The starting design is an antibody Fv that sits against the strands of a bacterial 5-hydroxyisourate hydrolase, mainly through CDR-H3.

Target sequence: MADTQPGSGRLTTHVLDTARGVPARDLELVLHRLEGDRRELAGEGRTNHDGRCDAPLLDGAAFRHGTYEITFFCGPYFDAQGVAPAQPKFLDDVVIRFGISEDRHYHVPLLLSPFGYSTYRGS

Starting design: VH: QVQLVQSGAEVKKPGSSVKVSCKASGGQSNNYAVSWVRQAPGQGLEYLGEVIIIDGTTNYNKKFKGRVTITADKSTSTAYMELSSLRSEDTAVYYCARRRYYRGDYINFSYYWGQGTMVTVSS VL: DVVMTQSPLSLPVTLGQPASISCRSSQSLVDSNGNNLLNWFQQRPGQSPRRLIYKAQKLESGVPDRFSGSGSGTDFTLKISRVEAEDVGVYYCMQLLQKVHTFGQGTKLEIK

Predicted structure:
């Protein structure tokens, strides 16, 4: 049986507000692990002043291979900044589905504006 | 700033019913559970129940069985609490509070309260 | 059916001194992920409640760091390291492990 808890990997994110050229502070996000039919809440985060979470979304024993989704709750962030007041918003919940297949650091950032976003694997 | 705005104060006679509304200022996201809590004059907080806005699922405190109905209108992201067969003991401030609910999980980073609605039951 | 018991129910404190409020639950509040599902709320006179602490120990955004929460399982504590005049009010613990949430009785903090 393969060991699913090697102790060396972690998952982090970073949210940049590209329209304003600053980190996205106080943006809420959640992480789900997808396993067959199941969706399991695996982590929660709120970005700090640097647009990062103060702890990894996964580390230690919680780090496991599999399919994941990060959901970034961008609508409330835009409301707090006083931008993108239209309803429904063009971007509100931004969902990124990705896989973890190695015991290493995964960095999955979000580059965000009211009408566009991008992500990539940093590393 | 997100605030929950509740409907105005009500004066009611015993035996009648009251319906209080609760709506977030700003966006119309349906990723919330709305709880109702009351506080009689000089007393502590008492939980009545909740509704999950996106699917209308409710959970009630059995103390109020048959008298409390909690509903949601997804199109306006508004929650309602109706209390029937009013008694003088139902005189209280009624608060709504909300927290994020997403894909089957309660997310506890945001927990906001409305301003409260005074309901006075007198003959 | 989870009973939350706070002590003391009345807490007179001298300005600048620490304060400590205890909350005990009739059942463990630890979920399957190891989180303690307990909130602390503050209600200032004439105002709505405000969350101070979630998951027993995590500080809500915008809450001064003189507030802290600790404990696990059935026994929890809210501490204020240095009481200020604005801290006057009633403090409630609340469990969220069960679908029907329950509050402690409240602890009224006053400046003596």
């Amino acid at each position: 049986m393969a060991d699913t808890q090697p102790g060396s990997g972690r998952l982090t994110t970073h949210v940049l507000d590209t329209a304003r050229g600053v980190p996205a502070r106080d943006l809420e996000l959640v992480l789900h692990r997808l396993e067959g039919d199941r969706r399991e809440l695996a982590g929660e985060g709120r970005t700090n002043h640097d647009g990062r979470c103060d702890a990894p979304l996964l580390d230690g024993a919680a780090f496991r291979h599999g399919t994941y989704e990060i959901t970034f709750f961008c609508g409330p962030y835009f409301d707090a900044q006083g931008v993108a007041p239209a309803q429904p918003k063009f971007l509100d919940d931004v969902v990124i589905r990705f896989g973890i297949s190695e015991d290493r650091h995964y960095h999955v950032p979000l580059l965000l504006s009211p009408f566009g976003y991008s992500t990539y694997r940093g590393s | 700033q997100v605030q929950l705005v509740q409907s105005g104060a009500e004066v009611k006679k015993p035996g009648s019913s009251v319906k209080v509304s609760c709506k977030a200022s700003g966006g119309q996201s349906n990723n919330y559970a709305v709880s109702w809590v009351r506080q009689a004059p000089g007393q502590g907080l008492e939980y009545l129940g909740e509704v999950i806005i996106i699917d209308g699922t409710t959970n009630y405190n059995k103390k109020f069985k048959g008298r409390v109905t909690i509903t949601a209108d997804k199109s306006t992201s508004t929650a309602y609490m109706e209390l029937s067969s009013l008694r003088s003991e139902d005189t209280a401030v009624y608060y709504c509070a909300r927290r994020r609910y997403y894909r089957g999980d309660y997310i506890n980073f945001s927990y906001y309260w409305g301003q409260g609605t005074m309901v006075t039951v007198s003959s | 059916d989870v009973v939350m018991t706070q002590s003391p129910l009345s807490l007179p404190v001298t300005l600048g001194q620490p304060a400590s409020i205890s909350c005990r639950s009739s059942q463990s509040l630890v979920d399957s992920n190891g989180n303690n599902l307990l909130n602390w709320f503050q209600q200032r006179p004439g105002q709505s409640p405000r969350r101070l602490i979630y998951k027993a120990q995590k500080l809500e955004s915008g809450v001064p760091d003189r507030f802290s929460g600790s404990g696990s399982g059935t026994d929890f504590t809210l501490k204020i390291s240095r009481v200020e005049a604005e801290d006057v009010g009633v403090y409630y613990c609340m469990q969220l492990l069960q679908k029907v949430h329950t509050f402690g009785q409240g602890t009224k903090l006053e400046i003596k």

Binder residues carry the prefix H: (heavy) or L: (light), target residues carry none, and numbering is sequential along each chain. H:R100, H:Y102, H:I107 and H:F109 cover a surface that includes V30, L41, E44 and F73, while L:K55 and L:E60 form salt bridges with E44 and R46, respectively. All structures and effects reported here are computed, not measured.

## Round 1: H:N31E and H:D105H

The H:N31E, H:D105H variant is predicted to bind more tightly than the start and becomes the working design. H:H105 gives up the aspartate's hydrogen bond to H32, but lies against E40 and L41 and bonds to the L41 backbone. H:E31 trades a hydrogen bond to D93 for a likely repulsion. Histidine is the more plausible contributor, though neither change is tested alone.

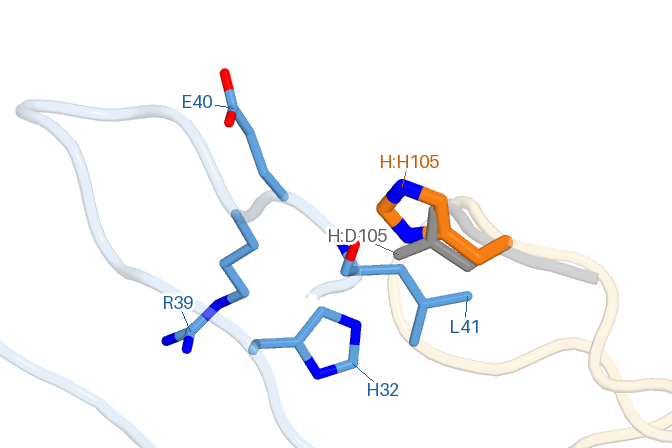
H:D105H, with the old side chain gray, the new one orange, and target residues H32, R39, E40 and L41 blue. Each close-up shows one of several predicted models, with close polar atoms joined by dashes; the description keeps to bonds found in a majority of the models.

## Round 2: H:R100M

For H:R100M, the affinity prediction is a steep decline from the working design. The arginine pairs with E28 and rests on F73. Methionine has no charge to offer this acidic neighbourhood, which may explain the loss, but the variant cannot be placed reliably on the target.

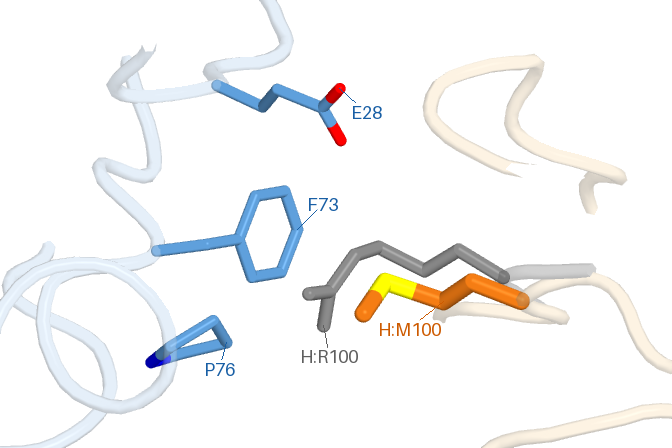
H:R100M beside E28, F73 and P76.

## Round 3: H:Y102I and H:H105S

With H:Y102I and H:H105S installed, the Fv is expected to be a far inferior binder. No dependable complex emerges. The tyrosine spans V30, H32, T71 and F73 and hydrogen-bonds to T71, a combination isoleucine probably cannot reproduce. Shortening H:H105 may also cost contact with E40 and L41.

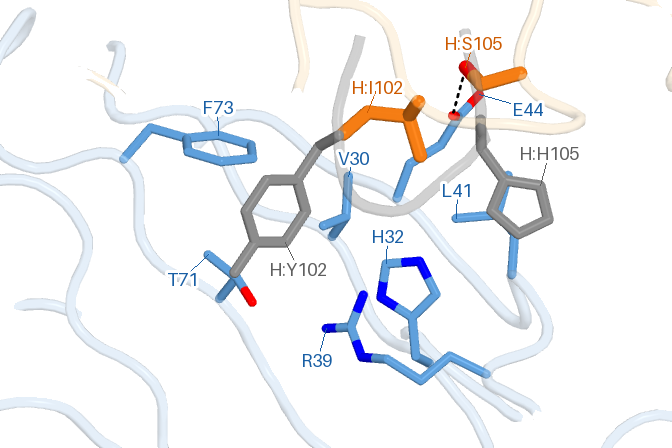
H:Y102I and H:H105S near V30, H32, L41, T71 and F73.

## Round 4: H:E31A and H:R100N

The computed affinity of the H:E31A, H:R100N variant decreases sharply, and its placement is uncertain. Alanine removes the negative charge near D93, but any relief appears outweighed by losing the arginine's contacts with E28 and F73.

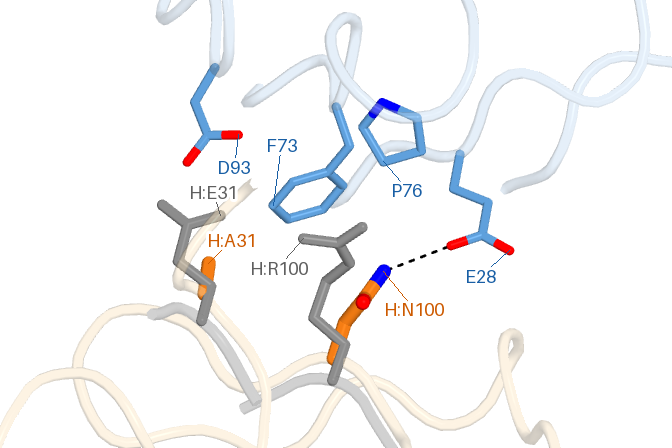
H:R100N and H:E31A with E28, F73, P76 and D93.

## Round 5: L:N33K

With L:N33K in place, predicted binding rises, and the change joins the working design. The CDR-L1 asparagine makes no consistent contact, whereas lysine hydrogen-bonds to the L41 backbone. Its greater length presumably brings a donor within reach.

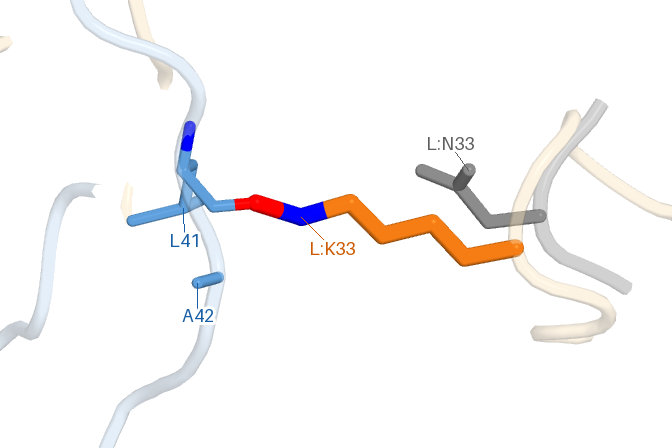
L:N33K beside L41 and A42.

## Round 6: H:I107N

With H:I107N, the binder is modelled to hold the target much less firmly. Isoleucine covers the hydrophobic side chains of V30 and L41. A polar amide probably suits that patch poorly, although there is no trustworthy structure of the variant to confirm this.

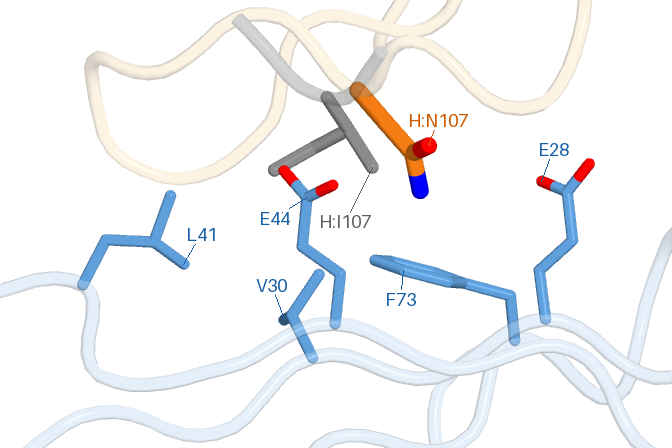
H:I107N among V30, L41, E44 and F73.

## Round 7: H:Y102S and H:F109N

The H:Y102S, H:F109N variant is predicted to bind far less tightly than the working design. It loses both the tyrosine ring over V30 and F73 and the phenylalanine ring against E28, E44 and G45, and its binding mode is unresolved. Small polar side chains likely leave these surfaces uncovered, but the two effects cannot be separated.

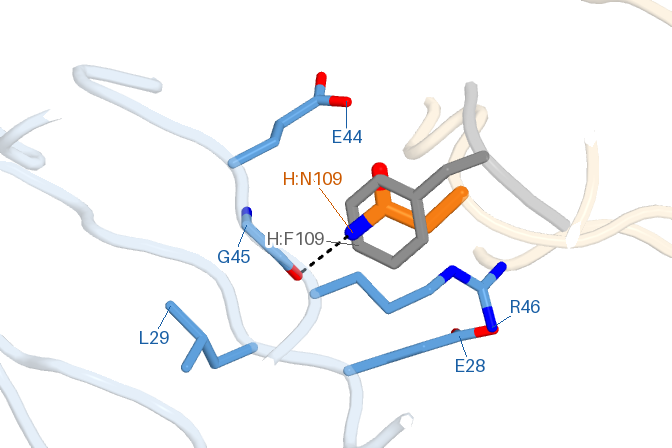
H:F109N with E28, E44, G45 and R46.

## Round 8: H:F109W

For H:F109W, the affinity prediction is a decline. Tryptophan still meets E28 and E44 and now leans on R46, but the G45 contact and the backbone hydrogen bond to R46 disappear. The larger ring may keep the loop from settling against this strand.

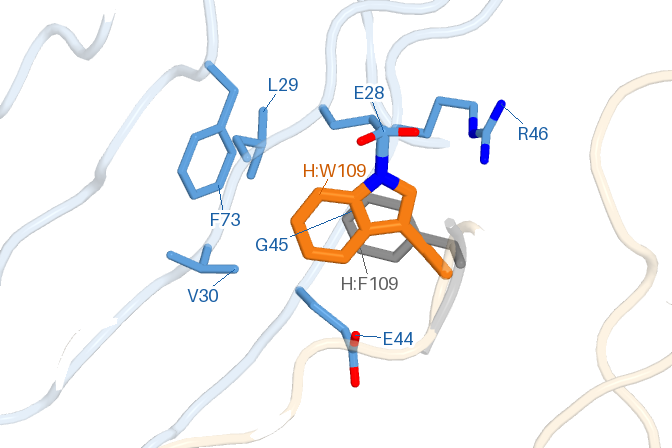
H:F109W near E28, E44, G45 and R46.

## Round 9: H:H105S

With H:H105S installed, the Fv is expected to be an inferior binder. Both residues touch L41, so the contacts do not explain the difference. The loss is milder than in round 3, suggesting that H:Y102I contributes to that larger drop.

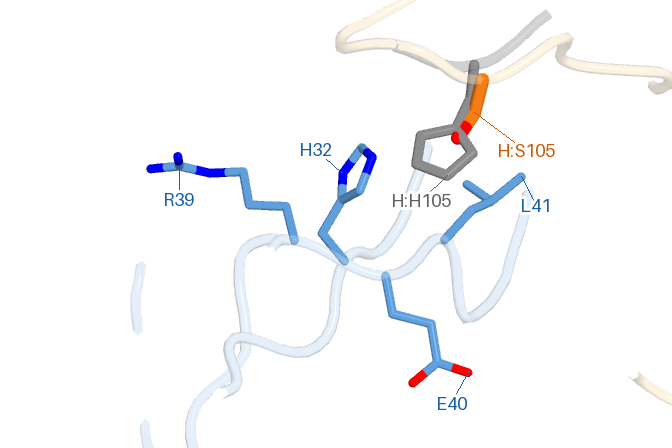
H:H105S beside H32, R39, E40 and L41.

## Round 10: H:R100L

The H:R100L variant's computed affinity decreases greatly, and no reliable arrangement is found. In the current working design the arginine rests on F73 without the E28 salt bridge, so that bridge alone cannot account for its value. Methionine, asparagine and leucine are all shorter and neutral, which points to reach, positive charge or both.

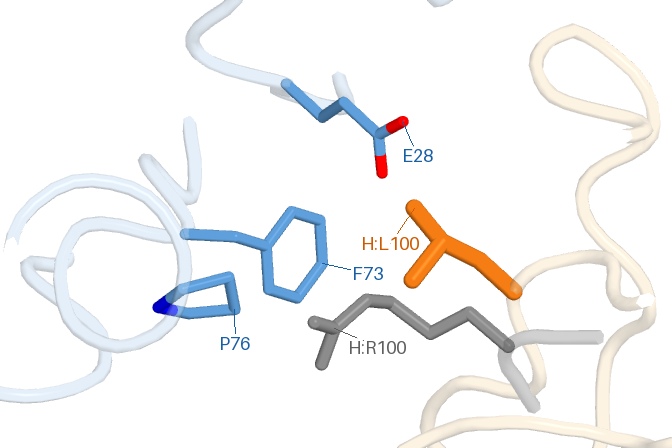
H:R100L with E28, F73 and P76.

## Round 11: H:H105L and H:S110R

With H:H105L and H:S110R in place, predicted binding falls. Leucine keeps the L41 contact, H:R110 replaces a hydrogen bond to E28 with salt bridges to D26 and E28, and H:R100 gains a bridge to D93. However, H:I107 leaves L41, and H:N108 loses its backbone hydrogen bond to E44. The new charge pairs may come at the expense of the loop's fit.

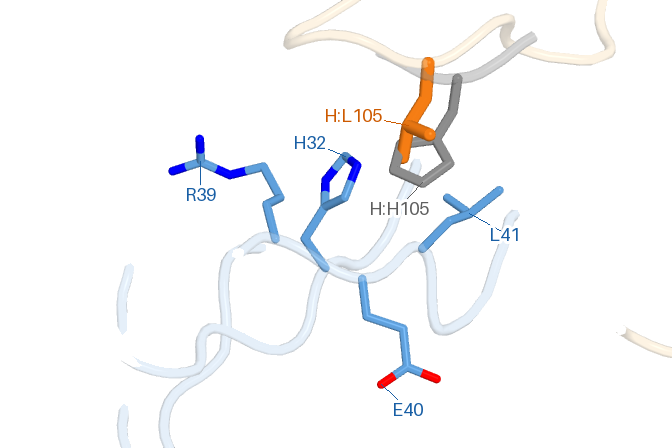
H:H105L near H32, R39, E40 and L41.

## Round 12: H:G27S and H:F109L

With H:G27S and H:F109L, the binder is modelled to hold the target much more firmly, and both changes are carried forward. Glycine only grazes D79 and Q87, whereas H:S27 makes backbone and side-chain hydrogen bonds with the helix residue D79. H:L109 preserves the phenylalanine's contacts, although the H:N108 bond to E44 is lost. Anchoring CDR-H1 is a plausible cause, but leucine may also fit better, and neither change is isolated.

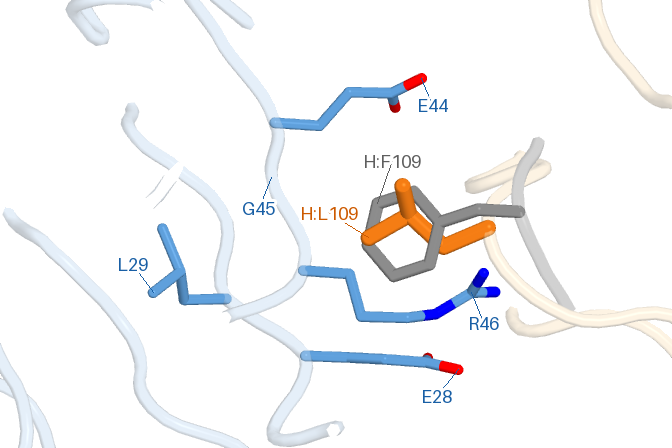
H:F109L beside E28, E44, G45 and R46.

## Round 13: H:H105I and L:K33L

The H:H105I, L:K33L variant is predicted to bind less tightly than the working design. Both new side chains touch L41, but hydrogen bonds from H:H105 to the R39 backbone and from L:K33 to the L41 backbone vanish. H:R103 also loses contact with H32, while L:K55 gains packing against E44. Nonpolar contact seems a poor substitute for those bonds.

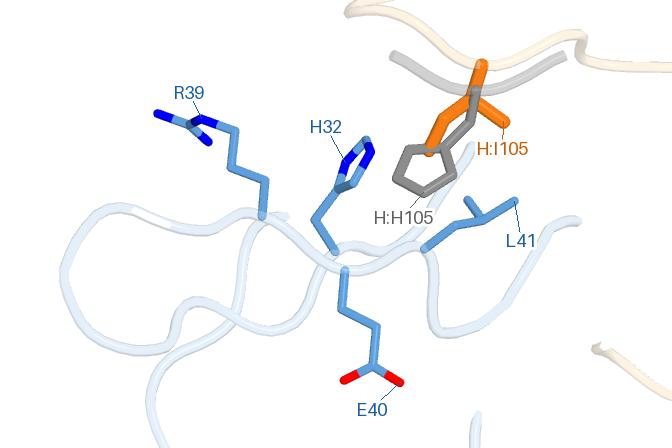
H:H105I with H32, R39, E40 and L41.

## Round 14: H:L109F and L:E60Y

For H:L109F with L:E60Y, the affinity prediction is a large decline. The restored phenylalanine covers E28, E44 and G45 but lacks the backbone bond to R46. L:Y60 forfeits the glutamate's salt bridge to R46 and finds no lasting partner. Releasing R46 at both points probably matters, and a regained bridge between H:R100 and E28 does not compensate.

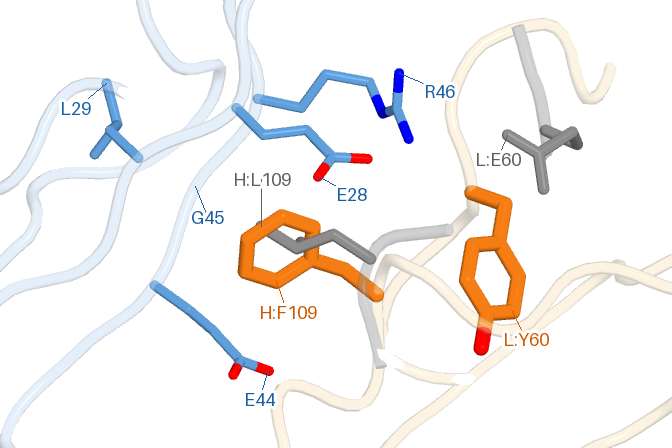
H:L109F and L:E60Y near E28, E44, G45 and R46.

## Final design and target preferences

The best design is that of round 12, which carries H:G27S, H:N31E, H:D105H, H:F109L and L:N33K. Its interface is modelled with confidence, and its predicted binding is far stronger than at the start.

Final design: VH: QVQLVQSGAEVKKPGSSVKVSCKASGSQSNEYAVSWVRQAPGQGLEYLGEVIIIDGTTNYNKKFKGRVTITADKSTSTAYMELSSLRSEDTAVYYCARRRYYRGHYINLSYYWGQGTMVTVSS VL: DVVMTQSPLSLPVTLGQPASISCRSSQSLVDSKGNNLLNWFQQRPGQSPRRLIYKAQKLESGVPDRFSGSGSGTDFTLKISRVEAEDVGVYYCMQLLQKVHTFGQGTKLEIK

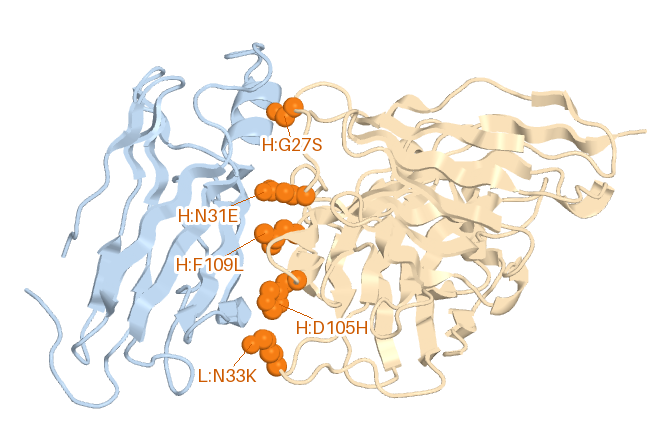
The final complex, with the target pale blue, the binder pale orange, and side chains that differ from the start as orange spheres.

The predictions favor a CDR-H3 that covers V30, L41 and F73, with a long, positive arginine at H:100, an aromatic tyrosine at H:102 and a hydrophobic isoleucine at H:107. At H:109 they favor a moderately sized nonpolar residue, such as leucine, that preserves the backbone bond to R46.

Around this core, the preferred residues are polar. Histidine at H:105 and lysine at L:33 bond to the target backbone. Serine at H:27 and glutamate at L:60 engage D79 and R46, respectively, though their support comes only from paired changes. The predictions argue against neutral replacements at H:100, small polar residues in the hydrophobic core, tryptophan's bulk at H:109, and salt bridges gained at the cost of close packing and backbone hydrogen bonds.